Scientist: A lone cysteine stands out at this site, sitting in a loop amid greasy strand residues and several prolines. The target is an outer membrane protein beta-barrel domain-containing protein from Sphingobacterium, and the binder is a 76-residue minibinder.
Target sequence: MTATTVRAQHKKFSAQAFDGIIVGGYADNGAYINCTGPAMKYTTQKWNLTLGFLPSIKIKEDPSVVKNATFTPTLGFGATLTIFKHLALQVPAFYIPKTNVDNGRWTLGIGLGYKI
Starting binder: SMKEELEDIIDFGNELLSEIEKDTKYLDKAIKKMEKAGMQGTLHYLFHVTRYTHDKLIYPALKEIVKKLEKILAQM

Structure prediction before any mutation:
Amino acid sequence: MTATTVRAQHKKFSAQAFDGIIVGGYADNGAYINCTGPAMKYTTQKWNLTLGFLPSIKIKEDPSVVKNATFTPTLGFGATLTIFKHLALQVPAFYIPKTNVDNGRWTLGIGLGYKI
Amino acid sequence: SMKEELEDIIDFGNELLSEIEKDTKYLDKAIKKMEKAGMQGTLHYLFHVTRYTHDKLIYPALKEIVKKLEKILAQM
């Protein structure tokens, strides 16, 4: 058995991009959704954990217009834990760019998802 | 060794590039299915954003990173 073959056969860490997971949650005073993204995945018999990119849509109400919302593509980074084969818990981080009134900052969210 | 660690990193990068390629194909199929069914709402938009981000942003950047790492390996 070569080192490469042993490494491939015993690796618990793998690459993952889409794993059938849809997530919705809350971040930065608004909602977000994503379907996870390219990540490193650690898998056990009972759960798996991914850490990687989270291409997302942020949904925020426009405070100047009642019942309107903006849908803004954004790229997050974070962890997604899948348990019970179907339940996903997610902690994303999104970067909020500098504005005229605020410095740039990172914000965390929290989300729930379902693995199909 | 450092050479073996670099090879492992390159192997993971290539594995991730392959996963993105597969997911892009899946997302294309899902988008077309939703369009045929007239289901062009929030999930449809999310799949478009995801597909674009994978194909036009993440994949090219990762491919260039792996290419540079392979160049470094070749010099070792």

Scientist: The cysteine is the target's C35. What faces it at the start?

Colleague: Helix 2 of the binder. Its F47 and T50 lie against C35, while L46, Y45 and V49 cover the target's I33, I57, F71 and P73. Helix 1 runs along the target's S14 to F18, with F12, E15, L16, E19 and D23. Every structure and every binding outcome we discuss is a model's prediction, not an experimental finding.

Scientist: Then T50D/T53S, both on helix 2: good idea or bad idea for binding?

Colleague: Good idea; predicted affinity rises, and both mutations carry forward. D50 only grazes the target's C35 and P55, and S53 stays against P55. Nearby, L46 gains S56 and V49 gains P55. On helix 1, though, D23 loses its hydrogen bond to the backbone of the target's F18, and Y26 leaves F18 too. The contacts don't clearly explain the gain, and the two mutations can't be separated.

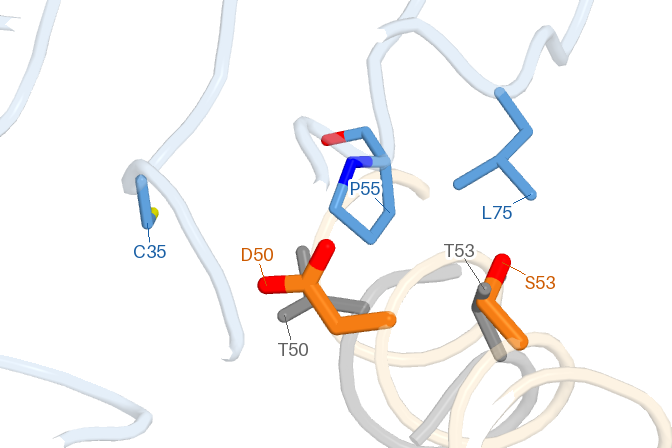
Close-up of T50D/T53S with the target's C35, P55 and L75; old side chains are gray, new ones orange and target residues blue. In every panel, a dashed line is a polar contact in that particular model; a bond that most other predictions lack is treated as absent in the text.

Scientist: For binding to the target, is the E5D/T42I variant an upgrade or a downgrade on that?

Colleague: Neither; the model expects a sideways move, so the best design so far stands. Position 5, on helix 1, has no steady contact with the target before or after. On helix 2, T42 lightly meets the target's I33, I57 and F71, and I42 presses firmly on all three. Greasy against greasy is sensible chemistry, yet here the fuller contact brings no predicted gain.

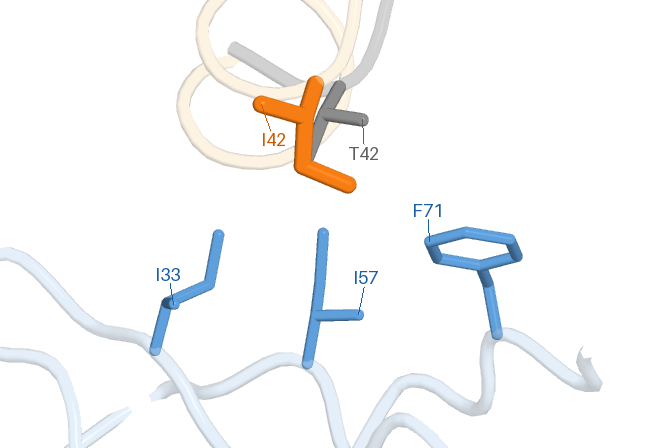
Close-up of T42I with the target's I33, I57 and F71.

Scientist: We are deciding which designs to keep. Should the K33E variant bind worse than the best design so far?

Colleague: No, about the same by prediction, and K33 stays. This helix 1 residue has no steady contact with the target as lysine or as glutamate, so reversing its charge probably matters little. V49 does lose its contact with the target's P55, without a visible penalty.

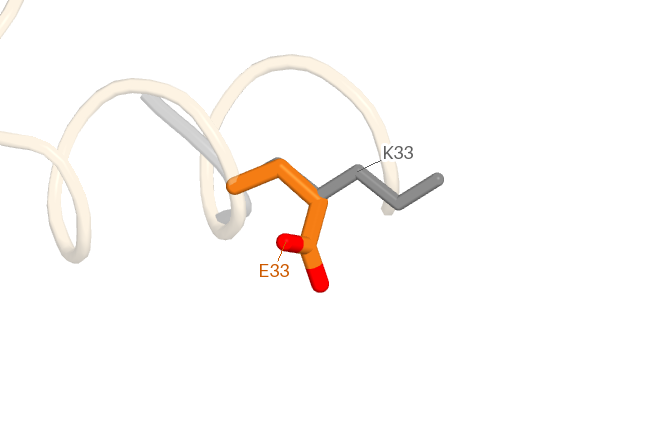
Close-up of K33E, with no target residue near enough to be drawn.

Scientist: Should L46F/V49K, in the middle of helix 2, be considered a downgrade from the best design so far?

Colleague: Yes, a large one by prediction, and neither mutation is kept. L46 covers the target's I33, N34, C35, S56 and I57, and V49 covers P55, I57 and P73. With both changed, the model can't place the binder reliably, so there are no new contacts to read. A charged lysine suits such a greasy patch poorly, which may contribute, but the pair doesn't show which mutation does the harm.

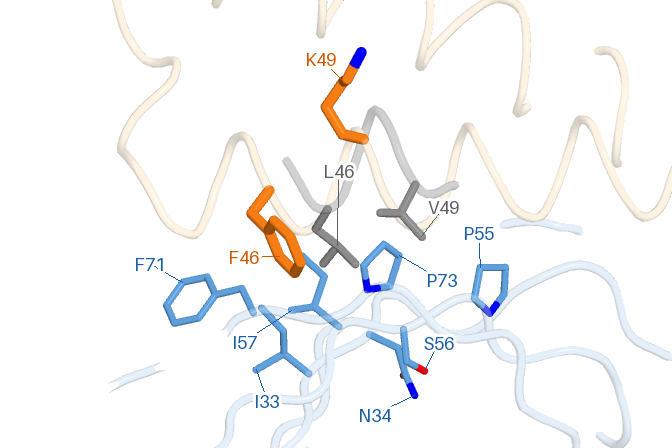
Close-up of L46F/V49K, laid onto the earlier design's pose, with the target's I33, N34, P55, S56, I57, F71 and P73.

Scientist: What is the expected binding outcome of E5V/I58L?

Colleague: Probably much diminished binding, so both positions revert. I58, late in helix 2, rests on the target's P38 and F53, while E5 has no steady contact. The variant yields no trustworthy pose. Leucine is as greasy as isoleucine and about the same size, so the contacts don't explain the size of this drop, nor which mutation causes it.

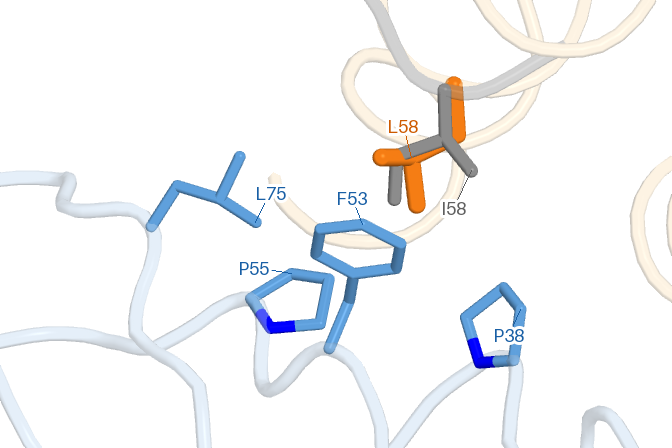
Close-up of I58L with the target's P38, F53, P55 and L75.

Scientist: Does the V49A variant retain less affinity for the target than the best design so far?

Colleague: Yes, far less by prediction, and V49 stays. Valine touches the target's P55, I57 and P73; alanine keeps only P73. D23 and Y26 regain F18 on the target, but that doesn't rescue the variant. With a single mutation the comparison is clean: the likely reason is lost greasy surface in the middle of the interface.

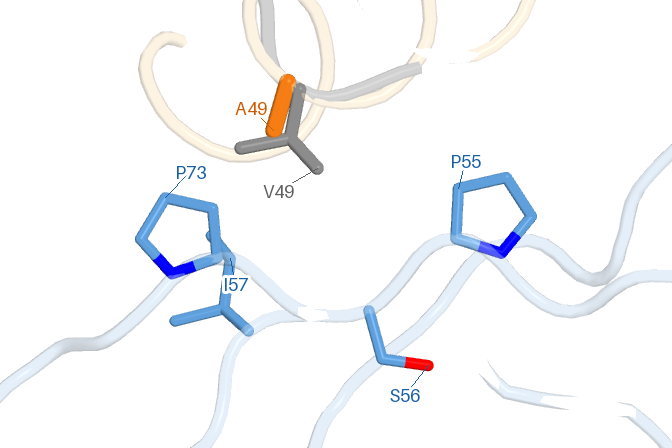
Close-up of V49A with the target's P55, S56, I57 and P73.

Scientist: T42S, back at the start of helix 2: good idea or bad idea?

Colleague: Bad idea; predicted binding drops, though not drastically, and T42 stays. Serine still brushes the target's I57 and F71 but loses I33, and L46 lets go of S56. Serine is threonine minus a methyl group, so the likely cost is a little greasy surface facing a greasy patch.

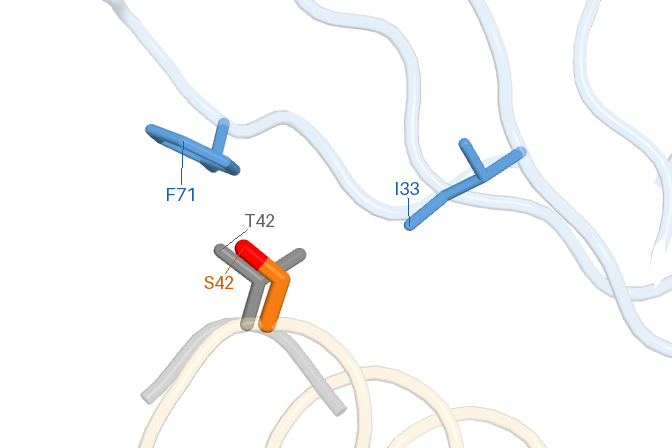
Close-up of T42S with the target's I33 and F71.

Scientist: For binding to the target, is F12K/I20V/L46M/S53L an upgrade or a downgrade?

Colleague: A steep downgrade by prediction, and none of the four is kept. Before the change, F12 sits on the target's S14, A15 and M40, I20 on P38, L46 on its cluster around I33 and I57, and S53 on P55. Afterwards the modelled placement falls apart. Swapping an aromatic ring for a charged lysine at position 12 is the most drastic change in character, but with four mutations at once none can be singled out.

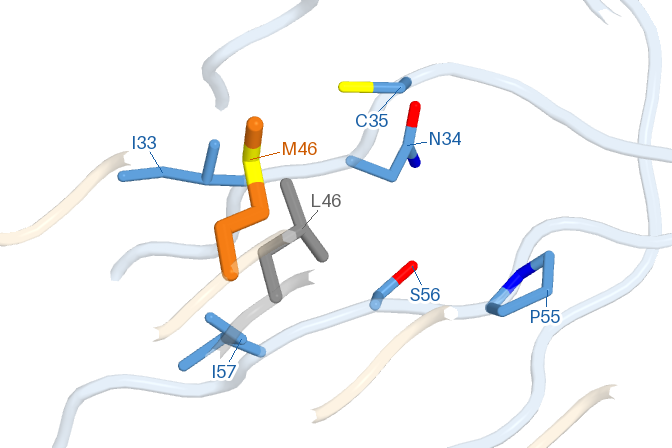
Close-up of L46M with the target's I33, N34, C35, P55, S56 and I57.

Scientist: Should the E5Q/D8E variant, near the start of helix 1, bind the target worse than the best design so far?

Colleague: Yes, worse by prediction, so E5 and D8 stay. Position 5 again has no steady contact. D8 only skims the target's V6, and E8 skims R7 instead. Farther off, L46 loses S56 and V49 loses P55. Those are small shifts, and the K33E variant also loses the P55 contact at no predicted cost, so the contacts leave this result largely unexplained.

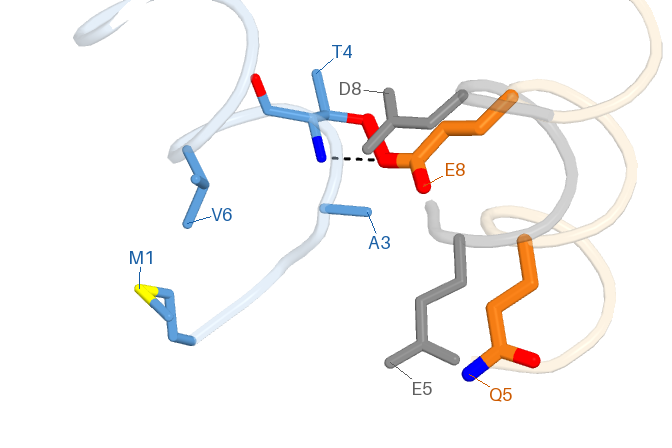
Close-up of E5Q/D8E with the target's M1, A3, T4 and V6.

Scientist: Is E15V/L16A, farther along helix 1, a downgrade from the best design so far?

Colleague: Yes, a severe one in the model's view, and both originals remain. The E15 side chain hydrogen-bonds to the backbone of the target's A15, and L16 covers A15 and P38. Valine can't make that hydrogen bond and alanine offers less greasy surface, so both losses may count. The variant has no dependable pose, and the two effects can't be split.

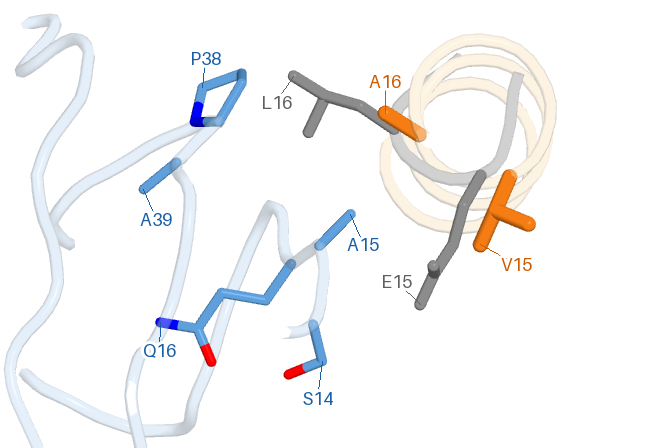
Close-up of E15V/L16A, laid onto the earlier design's pose, with the target's S14, A15, Q16, P38 and A39.

Scientist: What is the expected binding outcome of S53N?

Colleague: Probably much weaker binding, so S53 stays. Serine rests against the target's P55; with asparagine, the model no longer settles on a pose. This is a single mutation, so the predicted loss belongs to it. Asparagine is larger and more polar than serine, which may suit the spot beside a proline poorly.

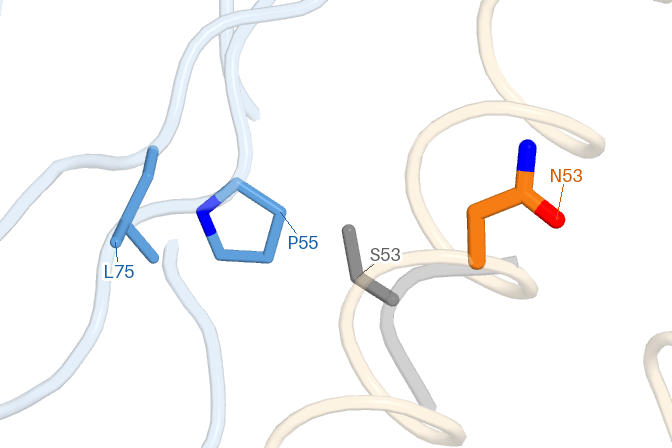
Close-up of S53N with the target's P55 and L75.

Scientist: Does F47Y, facing that cysteine, retain less affinity than the best design so far?

Colleague: Yes, far less by prediction, and F47 stays. The phenylalanine lies on the target's C35. Tyrosine keeps the ring and adds one hydroxyl, yet confidence in the pose is lost. The likely problem is a polar group, slightly larger too, where the site takes a plain ring.

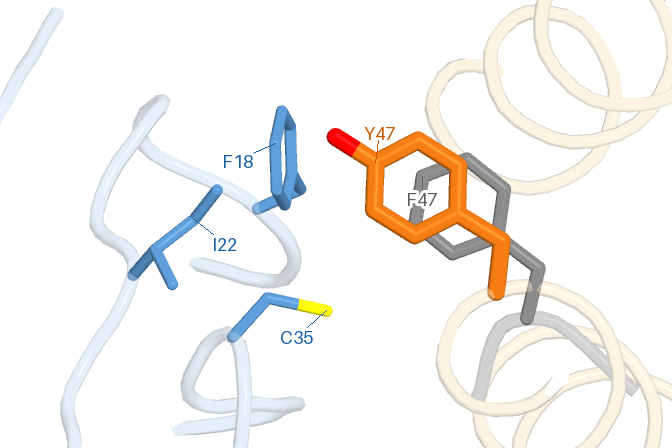
Close-up of F47Y with the target's F18, I22 and C35.

Scientist: E19K/T42V, one mutation on each helix: good idea or bad idea?

Colleague: Bad idea; predicted binding falls sharply, and neither is kept. E19 lies along the target's A15 and Q16. K19 hydrogen-bonds to the backbone of A15 but gives up Q16, while E15 loses its own hydrogen bond to that backbone. V42 sits on F71 without the lighter touches to I33 and I57. D23 gains F18, and V49 loses P55. The reversed charge at 19 may disturb E15's role, but the pair leaves that open.

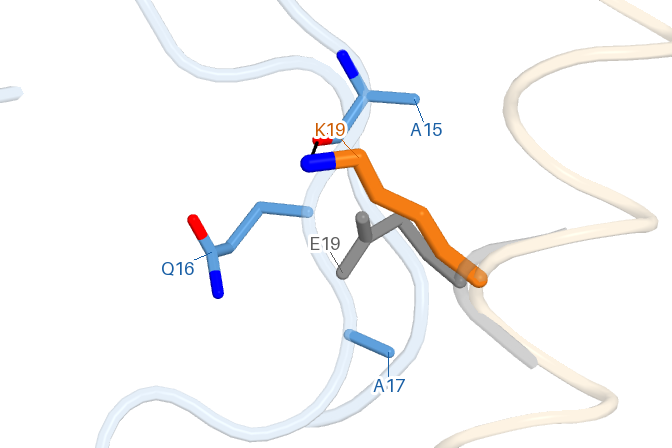
Close-up of E19K with the target's A15, Q16 and A17.

Scientist: And E19L by itself: upgrade or downgrade?

Colleague: A marked downgrade by prediction, so E19 stays. The glutamate's contacts with the target's A15 and Q16 give way to a pose the model doesn't trust. Here position 19 is tested alone. Leucine removes both charge and polarity beside a polar glutamine, which is a plausible reason for the loss.

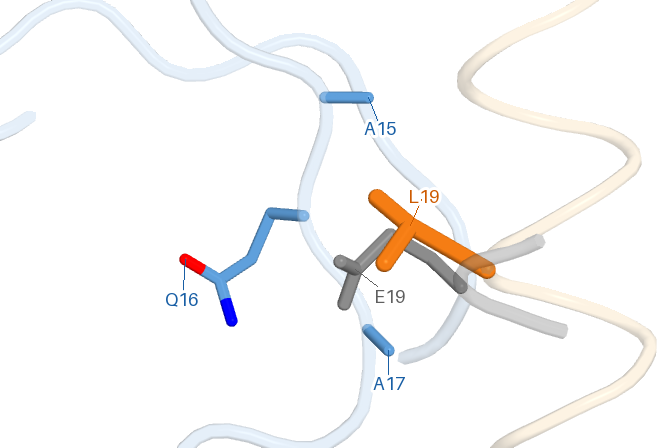
Close-up of E19L with the target's A15, Q16 and A17.

Scientist: Should D23N, lower on the same helix, bind worse than the best design so far?

Colleague: No, it should bind better by prediction, and N23 carries forward. D23 touches only the target's A17 at this stage; N23 touches A17 and F18. V49 loses P55 along the way. Asparagine is nearly the same size as aspartate but uncharged, which probably sits more easily beside a phenylalanine.

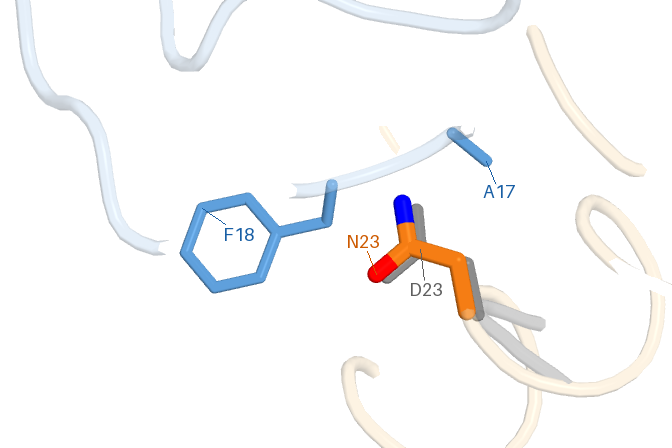
Close-up of D23N with the target's A17 and F18.

Scientist: Now, on top of N23, is E19M/T42F/Y45M/V49Y a downgrade from the best design so far?

Colleague: Yes, a heavy one by prediction, and all four revert. E19 holds the target's A15 and Q16, T42 meets F71, Y45 covers I57 and F71, and V49 covers I57 and P73. The model finds no convincing placement once all four change. Several contacting side chains change size or polarity together, so the blame can't be divided.

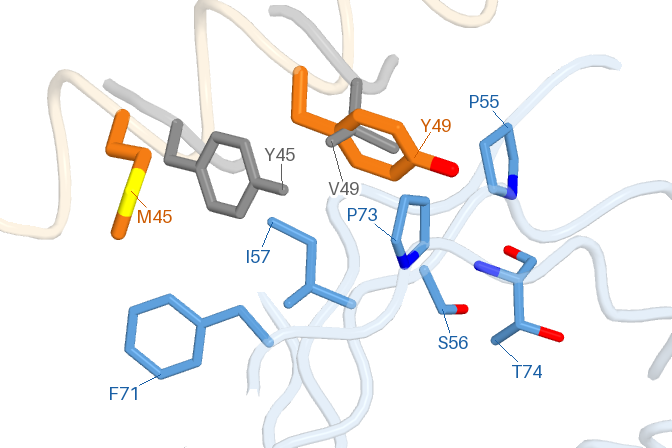
Close-up of Y45M/V49Y with the target's P55, S56, I57, F71, P73 and T74.

Scientist: What is the expected outcome of E5I/T24I/T42I/L57I?

Colleague: Probably improved binding, and all four mutations carry forward. I42 reaches the target's I33, I57 and F71, where T42 meets only F71. The binder's new I57 grazes the target's L75, and D50 now rests on C35. I5 and I24 have no steady contact. The extra greasy contact at 42 may help, but T42I paired with E5D earlier brought no gain, so the credit stays with the set.

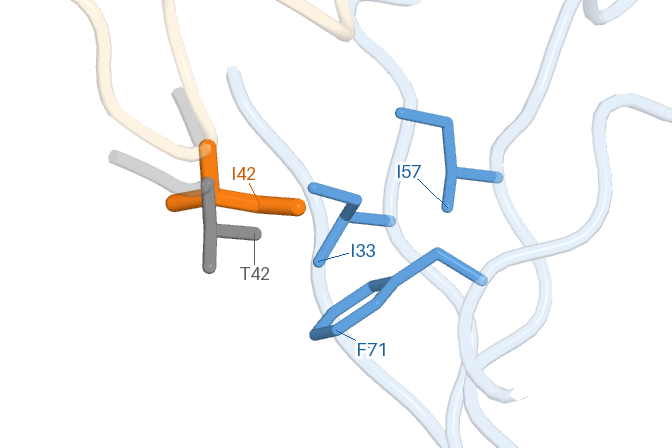
Close-up of T42I with the target's I33, I57 and F71.

Scientist: So which design is the overall best?

Colleague: That last one. It carries E5I, D23N, T24I, T42I, T50D, T53S and L57I, and is predicted to bind far better than the starting design.
Final binder: SMKEILEDIIDFGNELLSEIEKNIKYLDKAIKKMEKAGMQGILHYLFHVDRYSHDKIIYPALKEIVKKLEKILAQM

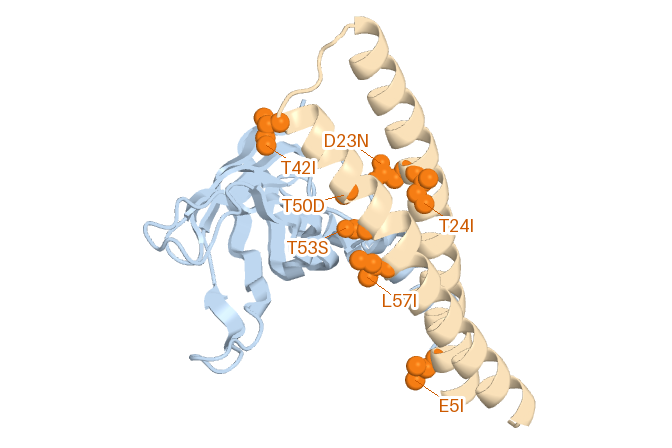
The whole final complex, with the target pale blue, the binder pale orange and the side chains that differ from the start as orange spheres.

Scientist: What does this target want from a binder?

Colleague: The predictions favor a greasy helix 2 face. Keep valine at 49, since alanine alone costs a lot and lysine or tyrosine appear only in failing sets. Keep a plain phenylalanine at 47 against C35. Position 42 favors threonine or isoleucine over serine, and position 53 favors a small side chain beside P55, not asparagine. L46, Y45 and I58 cover much of the rest, but they were changed only alongside other residues, so their individual weight is uncertain.

On helix 1, the predictions favor glutamate at 19, and asparagine over aspartate at 23. E15, with its hydrogen bond to the A15 backbone, and the greasy F12, L16 and I20 look worth keeping, though again only combined changes speak to them. Avoid trimming or adding polarity in the greasy center, and avoid swapping E19 for a greasy residue. Y26 and H54 also touch the target, but no variant tests them. And a new contact alone is no guarantee: I42 gains the same three neighbors in two variants, and only one is predicted to improve.